Tuning a nanobody against a bacterial cyclic nucleotide-binding protein

The target is a cyclic nucleotide-binding domain-containing protein from Betaproteobacteria. Its site consists mostly of strands and loops, where arginines lie beside exposed hydrophobic side chains, with a few helical residues also taking part.

Target sequence: MSQFPLLQPLAREALEPLSARMALRSFPRRAMVMGKENPTQELGFLVEGRLQGVDFTVDGRSVGMYFVDPGDYFGELALVDGKPPSEFVIAAVKSTVAFLDGAAARELILGHPALAQAVMARLAQRVRTVMAQRTLLSLPNPFQRLCVLLLQLPQRPVDGVAEVAQAPTHQELAIMINASRETVTRAFQVLFLHKVLVREGNILKLMQPELMRDIAEGRADPPKA

The binder is a 126-residue nanobody that starts as: EVQLLESGGGEVQPGGSLRLSCAASGFTVGDYMMSWYRQAPGKQREWVSTIDSDGTTYYAESVKGRFTISRDNAKNTLYLQMSSLRAEDTAVYYCAAIPDGDDDDDDDDFGFGFYWGQGTLVTVKP

Here is the predicted structure of the unmutated complex.
Amino acid sequence: MSQFPLLQPLAREALEPLSARMALRSFPRRAMVMGKENPTQELGFLVEGRLQGVDFTVDGRSVGMYFVDPGDYFGELALVDGKPPSEFVIAAVKSTVAFLDGAAARELILGHPALAQAVMARLAQRVRTVMAQRTLLSLPNPFQRLCVLLLQLPQRPVDGVAEVAQAPTHQELAIMINASRETVTRAFQVLFLHKVLVREGNILKLMQPELMRDIAEGRADPPKA
Amino acid sequence: EVQLLESGGGEVQPGGSLRLSCAASGFTVGDYMMSWYRQAPGKQREWVSTIDSDGTTYYAESVKGRFTISRDNAKNTLYLQMSSLRAEDTAVYYCAAIPDGDDDDDDDDFGFGFYWGQGTLVTVKP
């Protein structure tokens, strides 16, 4: 329970009955965790793994919208407005999810102002993320789109260098920017060649953040391959 | 065109058994992650079982030990053998397919498809 920031404000006596009502479910990679048009809603908390909010085009291709990392939650939109989910949630990797039934989740959120405020802040954050995604997808150059997306990933400064720990895979990034995995891979090769990015294990170091920002904003062309 | 057609649903007493089939066309089941999902009345569609392209099987905790997923590549058919059925197993069961490949995009397609069948009803009498 303490691994879920949304639930942190709750007193212990509220948490114990809640944990007894949660159901853990495990999913292999690419399994559907939550469906669009679902008549019953649940609030999901990611325990382990990674999920991706996606939709599908009419020809069946996936379009990525957001990621869910361990400790985070999903499914809150339907609880707020009572409408079916607007997207699918897919396991990007093997994942374990704790589900709280929608009636209990709604009662919990509406009965605790701190939780309601957290959910409203999350919805505001999702609106901003979706608006950024819409703007990103209007850019015709997939290299530029990748740079925009990479700059939006969570970063932490280490010795003055911004680092992205646990970067999404090239396939996950490709889905987010509506490009092929090969296109993403080629763009990374160029960024590594010119030392705009450096990879150390699972960590990406942004060595030339000003150039990446200039490319993302259309003020500079991508480096030559 | 990708098509999935489920069959084998019906009514059964608690503790009984059924075998579901999913005939696939338009792709080779052995190249895909093949899954069963189910949707009880008024509930969200939930994952039941998966067999990946290398033959590794996965089960939801609620069905582990009672259900067995398998496939016959020669007949391009996915199966779900259900045993020790309970009232809570009552649902429409759906076959689903998704290409199996994390780092390889064989077709230059952006992303990957997620395909569904129309479902087959399983009713376990109270």
């Amino acid at each position: 329970m303490s691994q879920f920031p949304l639930l942190q404000p709750l007193a212990r006596e509220a948490l114990e009955p809640l944990s007894a009502r949660m159901a853990l479910r495990s999913f292999p990679r690419r399994a559907m965790v939550m469906g669009k048009e679902n008549p019953t809603q649940e609030l999901g908390f990611l325990v382990e793994g990674r999920l991706q909010g996606v939709d599908f085009t009419v020809d069946g291709r996936s379009v990525g919208m957001y990621f869910v990392d361990p400790g985070d939650y999903f499914g809150e939109l339907a609880l707020v407005d009572g409408k079916p989910p607007s997207e699918f949630v897919i396991a990007a990797v093997k994942s374990t999810v704790a589900f709280l039934d929608g009636a209990a989740a709604r009662e919990l959120i509406l009965g605790h102002p701190a939780l309601a405020q957290a959910v409203m802040a999350r919805l505001a954050q999702r609106v901003r993320t979706v608006m950024a995604q819409r703007t990103l997808l209007s850019l015709p150059n997939p290299f530029q789109r990748l740079c925009v997306l990479l700059l939006q990933l969570p970063q932490r400064p280490v010795d003055g260098v911004a680092e992205v720990a646990q970067a999404p895979t090239h396939q996950e990034l490709a889905i987010m920017i509506n490009a092929s995995r090969e296109t993403v891979t080629r763009a990374f090769q160029v960024l590594f060649l010119h030392k705009v990015l450096v990879r150390e294990g699972n960590i990406l170091k942004l060595m030339q953040p000003e150039l990446m920002r200039d490319i993302a904003e259309g003020r500079a062309d991508p480096p030559k391959a | 065109e990708v098509q999935l057609l489920e069959s084998g649903g019906g009514e059964v007493q608690p503790g009984g058994s059924l075998r579901l089939s999913c005939a696939a066309s338009g792709f080779t089941v052995g190249d895909y992650m093949m899954s069963w999902y189910r949707q009880a009345p008024g509930k969200q569609r939930e994952w039941v079982s998966t067999i990946d392209s290398d033959g590794t099987t996965y089960y939801a905790e609620s069905v582990k030990g009672r259900f067995t997923i398998s496939r016959d590549n020669a007949k391009n058919t996915l199966y779900l053998q259900m045993s020790s059925l309970r009232a809570e197993d009552t649902a429409v069961y759906y076959c689903a397919a998704i290409p199996d490949g994390d780092d390889d995009d064989d077709d230059d397609d952006f992303g990957f498809g997620f395909y569904w069948g129309q479902g087959t009803l399983v009713t376990v009498k109270p």

All structures and binding outcomes here are computed predictions, and none comes from an experiment. Residues are numbered sequentially along each chain, without an antibody numbering scheme.

At the outset, the binder's framework residues Tyr37, Arg45 and Trp116 gather around target Met32, while its long, acidic third binding loop, CDR3, reaches target Arg29, Arg30 and Arg181. Each candidate is made from the baseline, the best design so far, and compared with it.

The first candidate changes CDR3 aspartate 108 to serine and phenylalanine 112 to leucine. Asp108 sits near the similarly charged target Glu182, while Phe112 rests against target Arg30 and Ile175 and hydrogen-bonds through its backbone to Ser62. Should both substitutions be made, recognition of the target is predicted to continue essentially unaltered. Ser108 has no stable partner, and Leu112 only grazes the target. Relief of repulsion may offset lost packing.

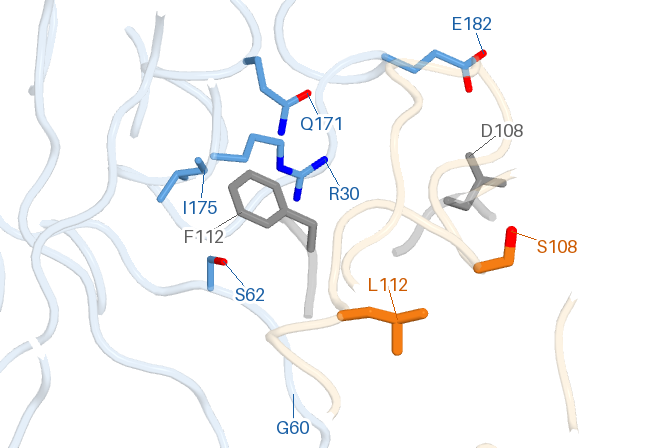
Phenylalanine 112 to leucine and aspartate 108 to serine, with old side chains gray, new ones orange, and target residues including Arg30, Ile175 and Glu182 blue. The close-ups each come from a single predicted structure, whose polar contacts are dashed; the description keeps to bonds found in a majority of the models.

Next, CDR3 phenylalanine 114 goes to threonine. The original ring lies against target Met32, Phe56 and Ile90. The modelled interaction suffers greatly, and the variant cannot be placed reliably on the target. A small polar side chain probably cannot cover this hydrophobic patch.

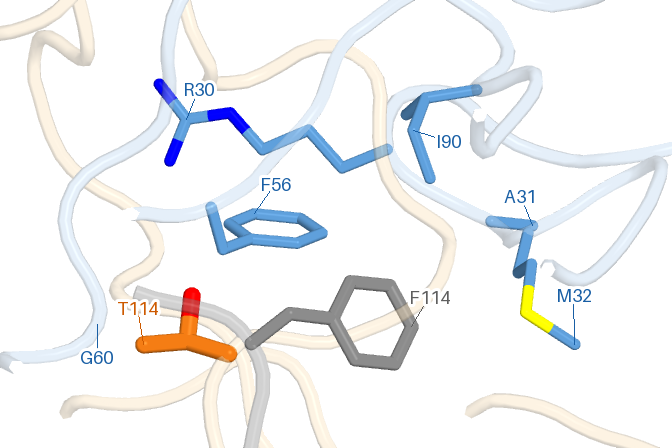
Phenylalanine 114 to threonine, overlaid on the baseline pose near target Met32, Phe56 and Ile90.

Changing aspartate 104 to glutamate lengthens a CDR3 residue that just brushes target Arg181. The resulting complex is likely no different from the baseline in predicted strength. Glu104 finds no lasting contact, and the backbone hydrogen bond from binder Gly101 to target Arg30 disappears, suggesting that neither contact matters much.

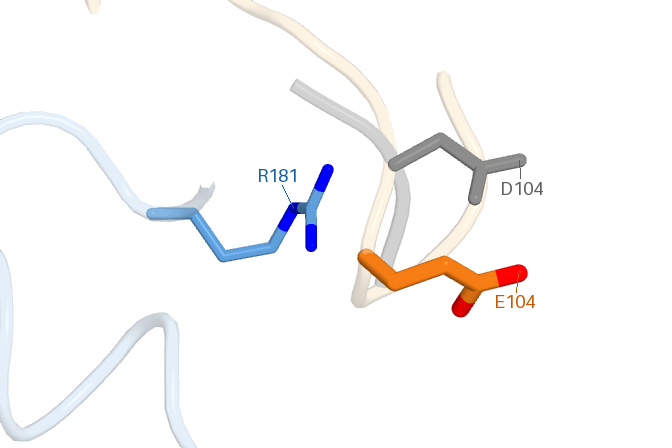
Aspartate 104 to glutamate, with target Arg181.

Nearby, aspartate 102 to glutamine removes a charge in light contact with target Arg29 and Arg30. There is reason to expect that this makes binding neither stronger nor weaker. Gln102 settles against Arg29 while binder Gly101 loses its bond to Arg30, possibly an even trade.

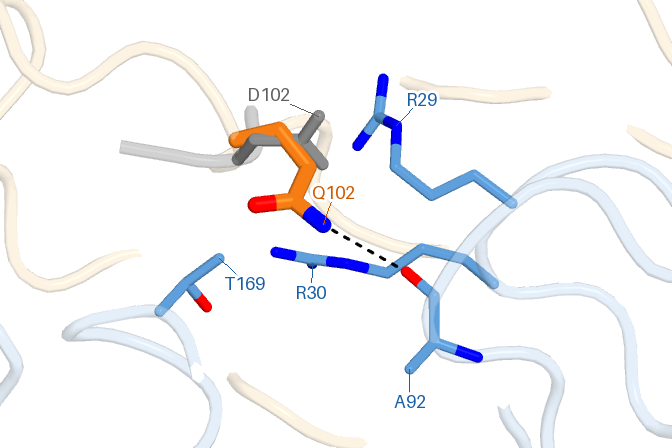
Aspartate 102 to glutamine, with target Arg29 and Arg30.

Another candidate pairs threonine 50 to arginine, in CDR2, with phenylalanine 114 to tyrosine. Thr50 skims target Pro28, and Phe114 covers target Met32, Phe56 and Ile90. When introduced into this binder, the pair severely impairs computed binding, leaving no trustworthy placement. The hydroxyl may be unwelcome on a hydrophobic surface, or the arginine too bulky and positive for this site, but their effects cannot be separated.

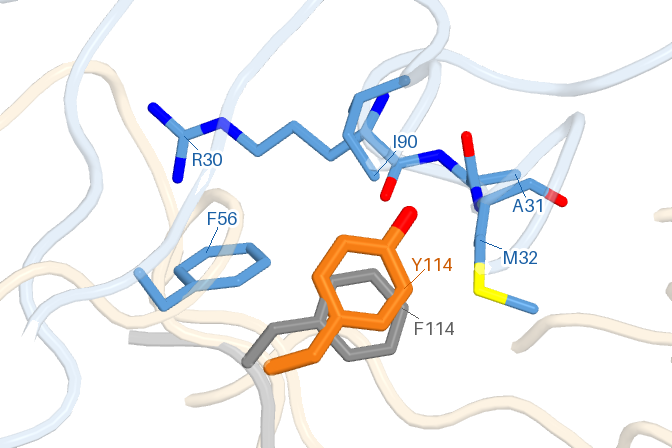
Phenylalanine 114 to tyrosine, overlaid on the baseline pose beside target Met32, Phe56 and Ile90.

Aspartate 103 to tryptophan alters a CDR3 residue whose backbone hydrogen-bonds to target Arg181. Should this substitution be made, recognition is expected to stay much the same. Trp103 leans on target Arg30 instead, and a ring against an arginine may make up for the lost bond.

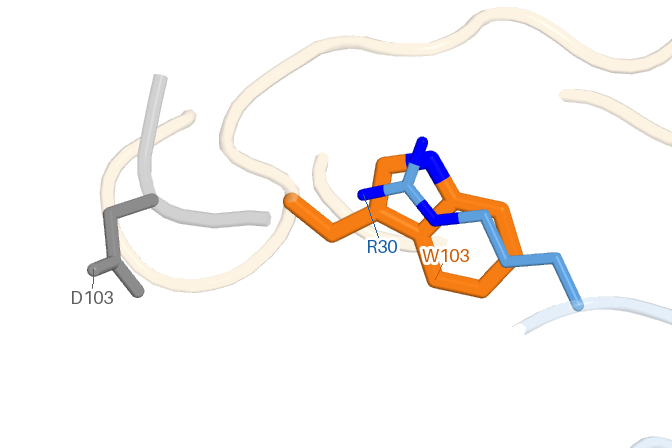
Aspartate 103 to tryptophan beside target Arg30, with the baseline overlaid on the new pose.

The following candidate changes aspartate 108 to arginine and phenylalanine 112 to aspartate. These replace the acid near target Glu182 and the ring against target Arg30 and Ile175. The predicted interaction suffers. Arg108 only brushes target Gln171, and Asp112 hardly reaches target Gly60. No salt bridge appears at either position, so perhaps nothing repays the lost packing, though either substitution could be responsible.

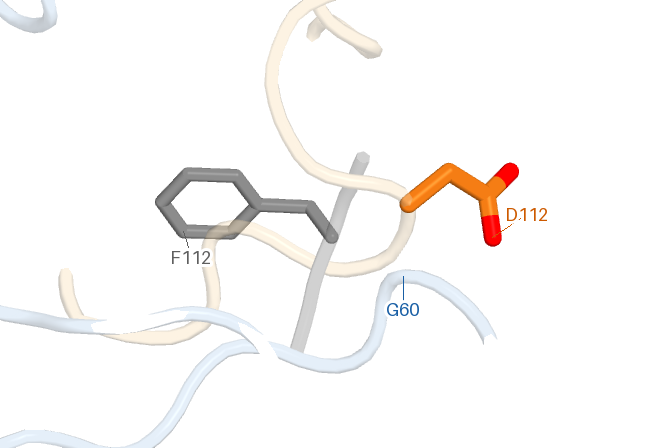
Phenylalanine 112 to aspartate near target Gly60, with the baseline overlaid on the new pose.

Methionine 33 to aspartate, in CDR1, comes with aspartate 102 to glutamate. Met33 lies against target Arg29 and Arg30, which Asp102 touches lightly. The modelled complex is likely far looser than with the baseline, and its geometry is uncertain. An acid beside arginines looks attractive, but methionine's packing may be worth more than the charge. The longer side chain at 102 could also contribute.

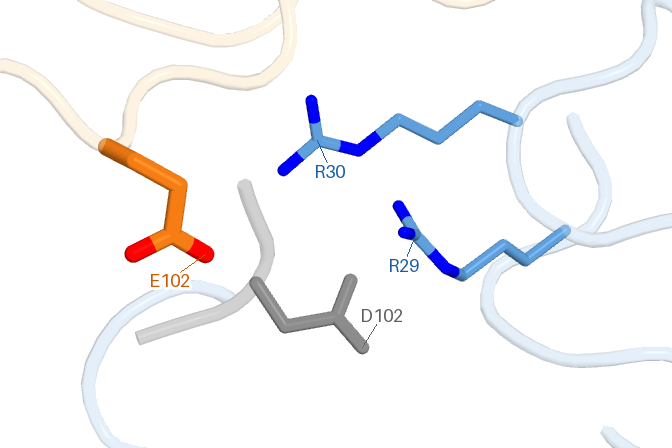
Aspartate 102 to glutamate, overlaid on the baseline pose near target Arg29 and Arg30.

Next come aspartate 102 to serine and phenylalanine 114 to serine, shrinking both the residue beside target Arg29 and Arg30 and the one on the hydrophobic patch. There is reason to expect weaker binding. No dependable structure emerges, but the earlier threonine result makes the missing ring at 114 a plausible cause.

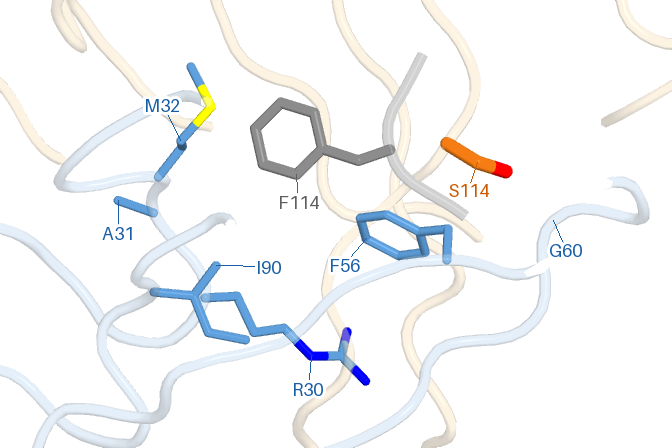
Phenylalanine 114 to serine, with target Met32, Phe56 and Ile90.

Aspartate 102 to tryptophan, made alone, puts a large ring where the acid skirts target Arg29 and Arg30. In this binder, it sharply impairs predicted binding, and the variant has no convincing placement. Since glutamine is tolerated here, bulk is a likelier problem than loss of charge.

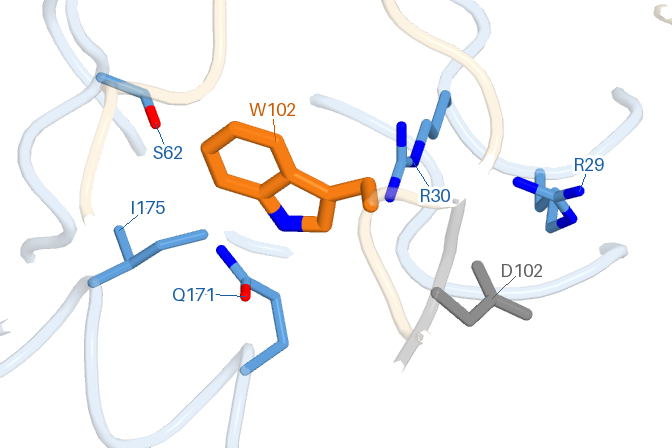
Aspartate 102 to tryptophan, overlaid on the baseline pose with target Arg29, Arg30 and Ile175.

Aspartate 103 to alanine trims the binder residue whose backbone bonds to target Arg181. With this substitution, recognition is predicted to continue about as before. Ala103 keeps only a faint contact with Arg181, and binder Gly101 loses its bond to target Arg30. Accepting both alanine and tryptophan, position 103 seems to ask little of its side chain.

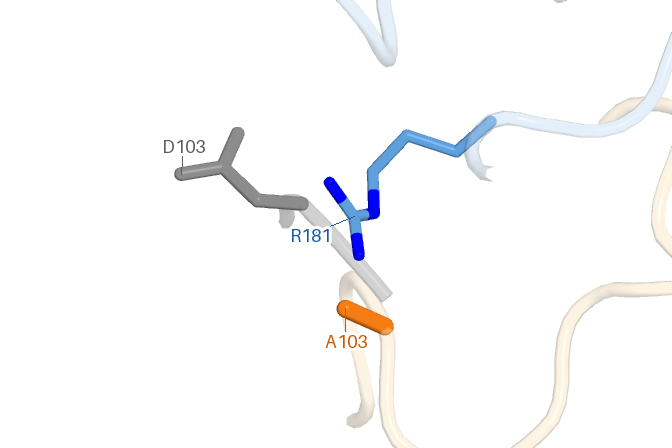
Aspartate 103 to alanine near target Arg181, with the baseline overlaid on the new pose.

Aspartate 104 to tryptophan is then combined with phenylalanine 112 to glutamine. Asp104 grazes target Arg181, while Phe112 contacts target Arg30, Ser62 and Ile175. The computed interaction is largely unaffected. Trp104 brushes target Gln171, and Gln112 skims target Gly60 and Ser62. Binder Asp107 gains hydrogen bonds to the backbones of target Arg181 and Glu182, which may compensate despite bringing two acids close together.

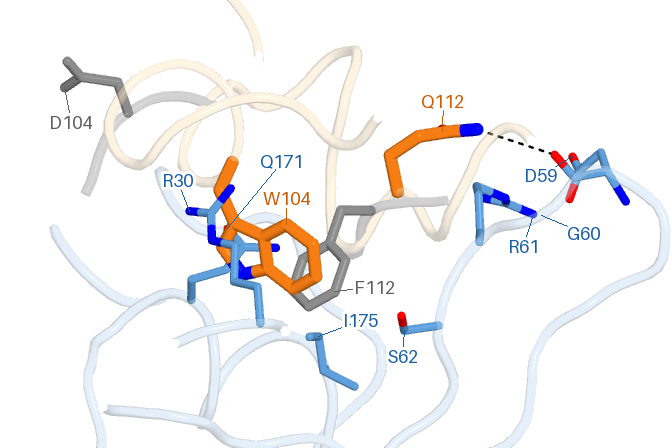
Phenylalanine 112 to glutamine and aspartate 104 to tryptophan, with target Arg30, Gly60, Ser62, Gln171 and Ile175.

Proline 99 to leucine replaces a rigid CDR3 residue whose backbone hydrogen-bonds to target Arg30. The modelled complex is likely tighter, and this candidate becomes the baseline. Leu99 itself has no consistent partner, but binder Asp100 gains a salt bridge with target Arg30, and binder Phe112 now meets target Phe56. Backbone bonds from binder Gly42 to target Thr40 and from binder Gly101 to target Arg30 are lost. Removing proline's constraint probably lets the loop settle more favorably.

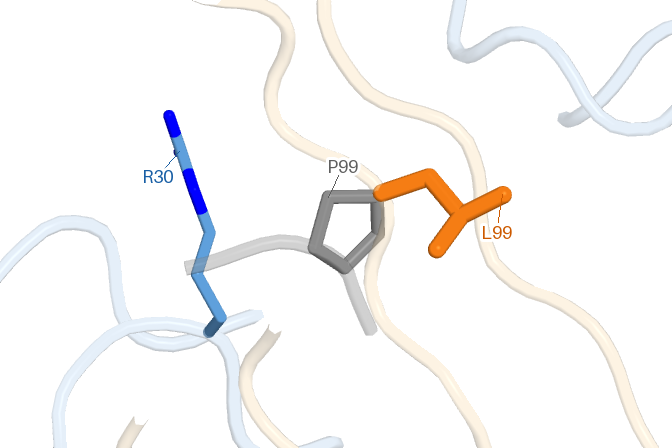
Proline 99 to leucine, with target Arg30.

With Leu99 in place, phenylalanine 114 goes to glutamate. In this baseline, Phe114 rests on target Phe56 and shares a backbone hydrogen bond with target Gly60. There is reason to expect much weaker binding. The binder adopts a different pose, in which Glu114 hydrogen-bonds to target Ser62 and lies against target Met65. A charge presumably suits the hydrophobic patch poorly.

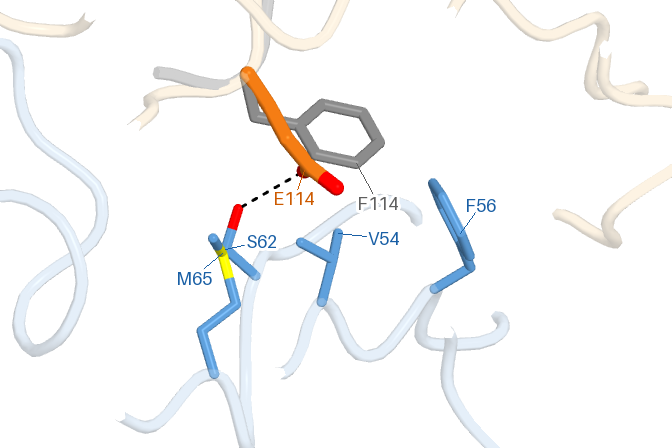
Phenylalanine 114 to glutamate among target Phe56, Ser62 and Met65, with the baseline overlaid on the new pose.

On the same baseline, aspartate 109 to valine accompanies glycine 113 to arginine. Asp109 only just reaches target Ser180, and Gly113 grazes target Gly60. When introduced together, they improve predicted binding, and both are kept. The pose shifts, bringing Val109 against target Phe67 with a backbone bond to target Gln52. Arg113 forms a salt bridge with target Asp59, bonds to its backbone, and lies along target Gly60 and Arg61 despite the latter's positive charge. Binder Gln44 also gains a hydrogen bond to target Glu42, and binder Phe110 meets target Gly64. Hydrophobic contact and charge pairing may both help, but neither substitution is tested alone.

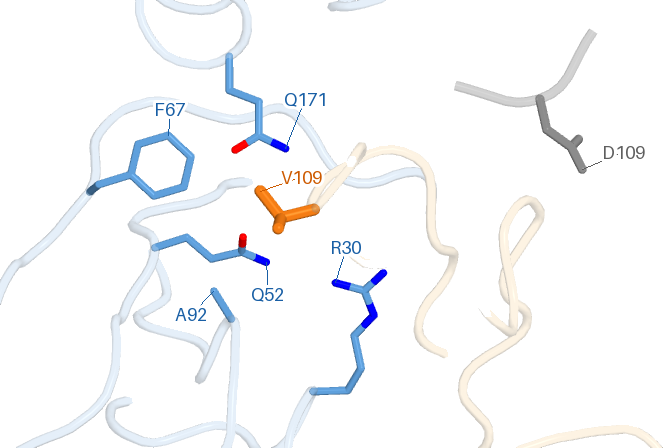
Aspartate 109 to valine near target Gln52 and Phe67, with the previous baseline overlaid on the new pose.

The best design therefore carries proline 99 to leucine, aspartate 109 to valine and glycine 113 to arginine. It is predicted to bind far better than the starting nanobody, with moderate confidence in the modelled interface.

Final sequence: EVQLLESGGGEVQPGGSLRLSCAASGFTVGDYMMSWYRQAPGKQREWVSTIDSDGTTYYAESVKGRFTISRDNAKNTLYLQMSSLRAEDTAVYYCAAILDGDDDDDDDVFGFRFYWGQGTLVTVKP

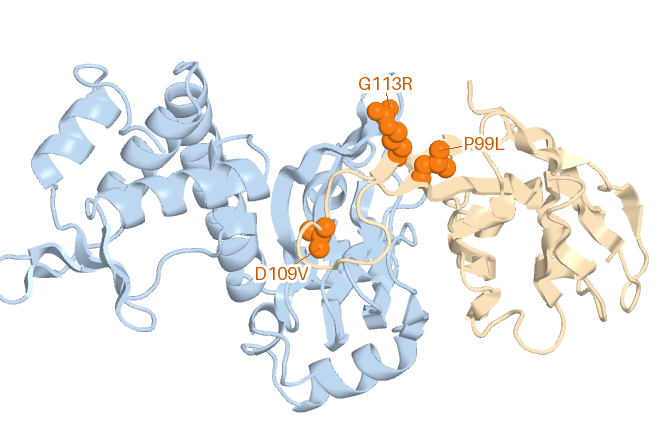
The whole final complex, with the target pale blue, the binder pale orange, and the substituted side chains as orange spheres.

The predictions favor a binder that covers this target's hydrophobic surfaces with both framework and CDR3. Framework Tyr37, Arg45 and Trp116 surround target Met32, Trp47 covers target Phe27, Pro28 and Ala31, and Glu46 pairs with target Arg25, although no candidate varies these positions. In CDR3, the clearest preference is for phenylalanine at 114, against target Phe56, since every candidate replacing it fares worse. Binder Phe110 and Phe112 extend the aromatic surface in the final model, though paired substitutions in the starting design tolerate leucine or glutamine at 112.

Around that core, the predictions favor leucine over proline at 99, with Asp100 facing target Arg30, and the combination of a hydrophobic residue at 109 by target Phe67 and a positive one at 113 by target Asp59. Binder positions 103 and 104 appear permissive. The changes to avoid are small polar or acidic side chains at 114 and tryptophan at 102. Aspartate at 33 or 112, arginine at 50 or 108, glutamate at 102 and tyrosine at 114 also deserve caution, though the evidence against them comes only from paired substitutions.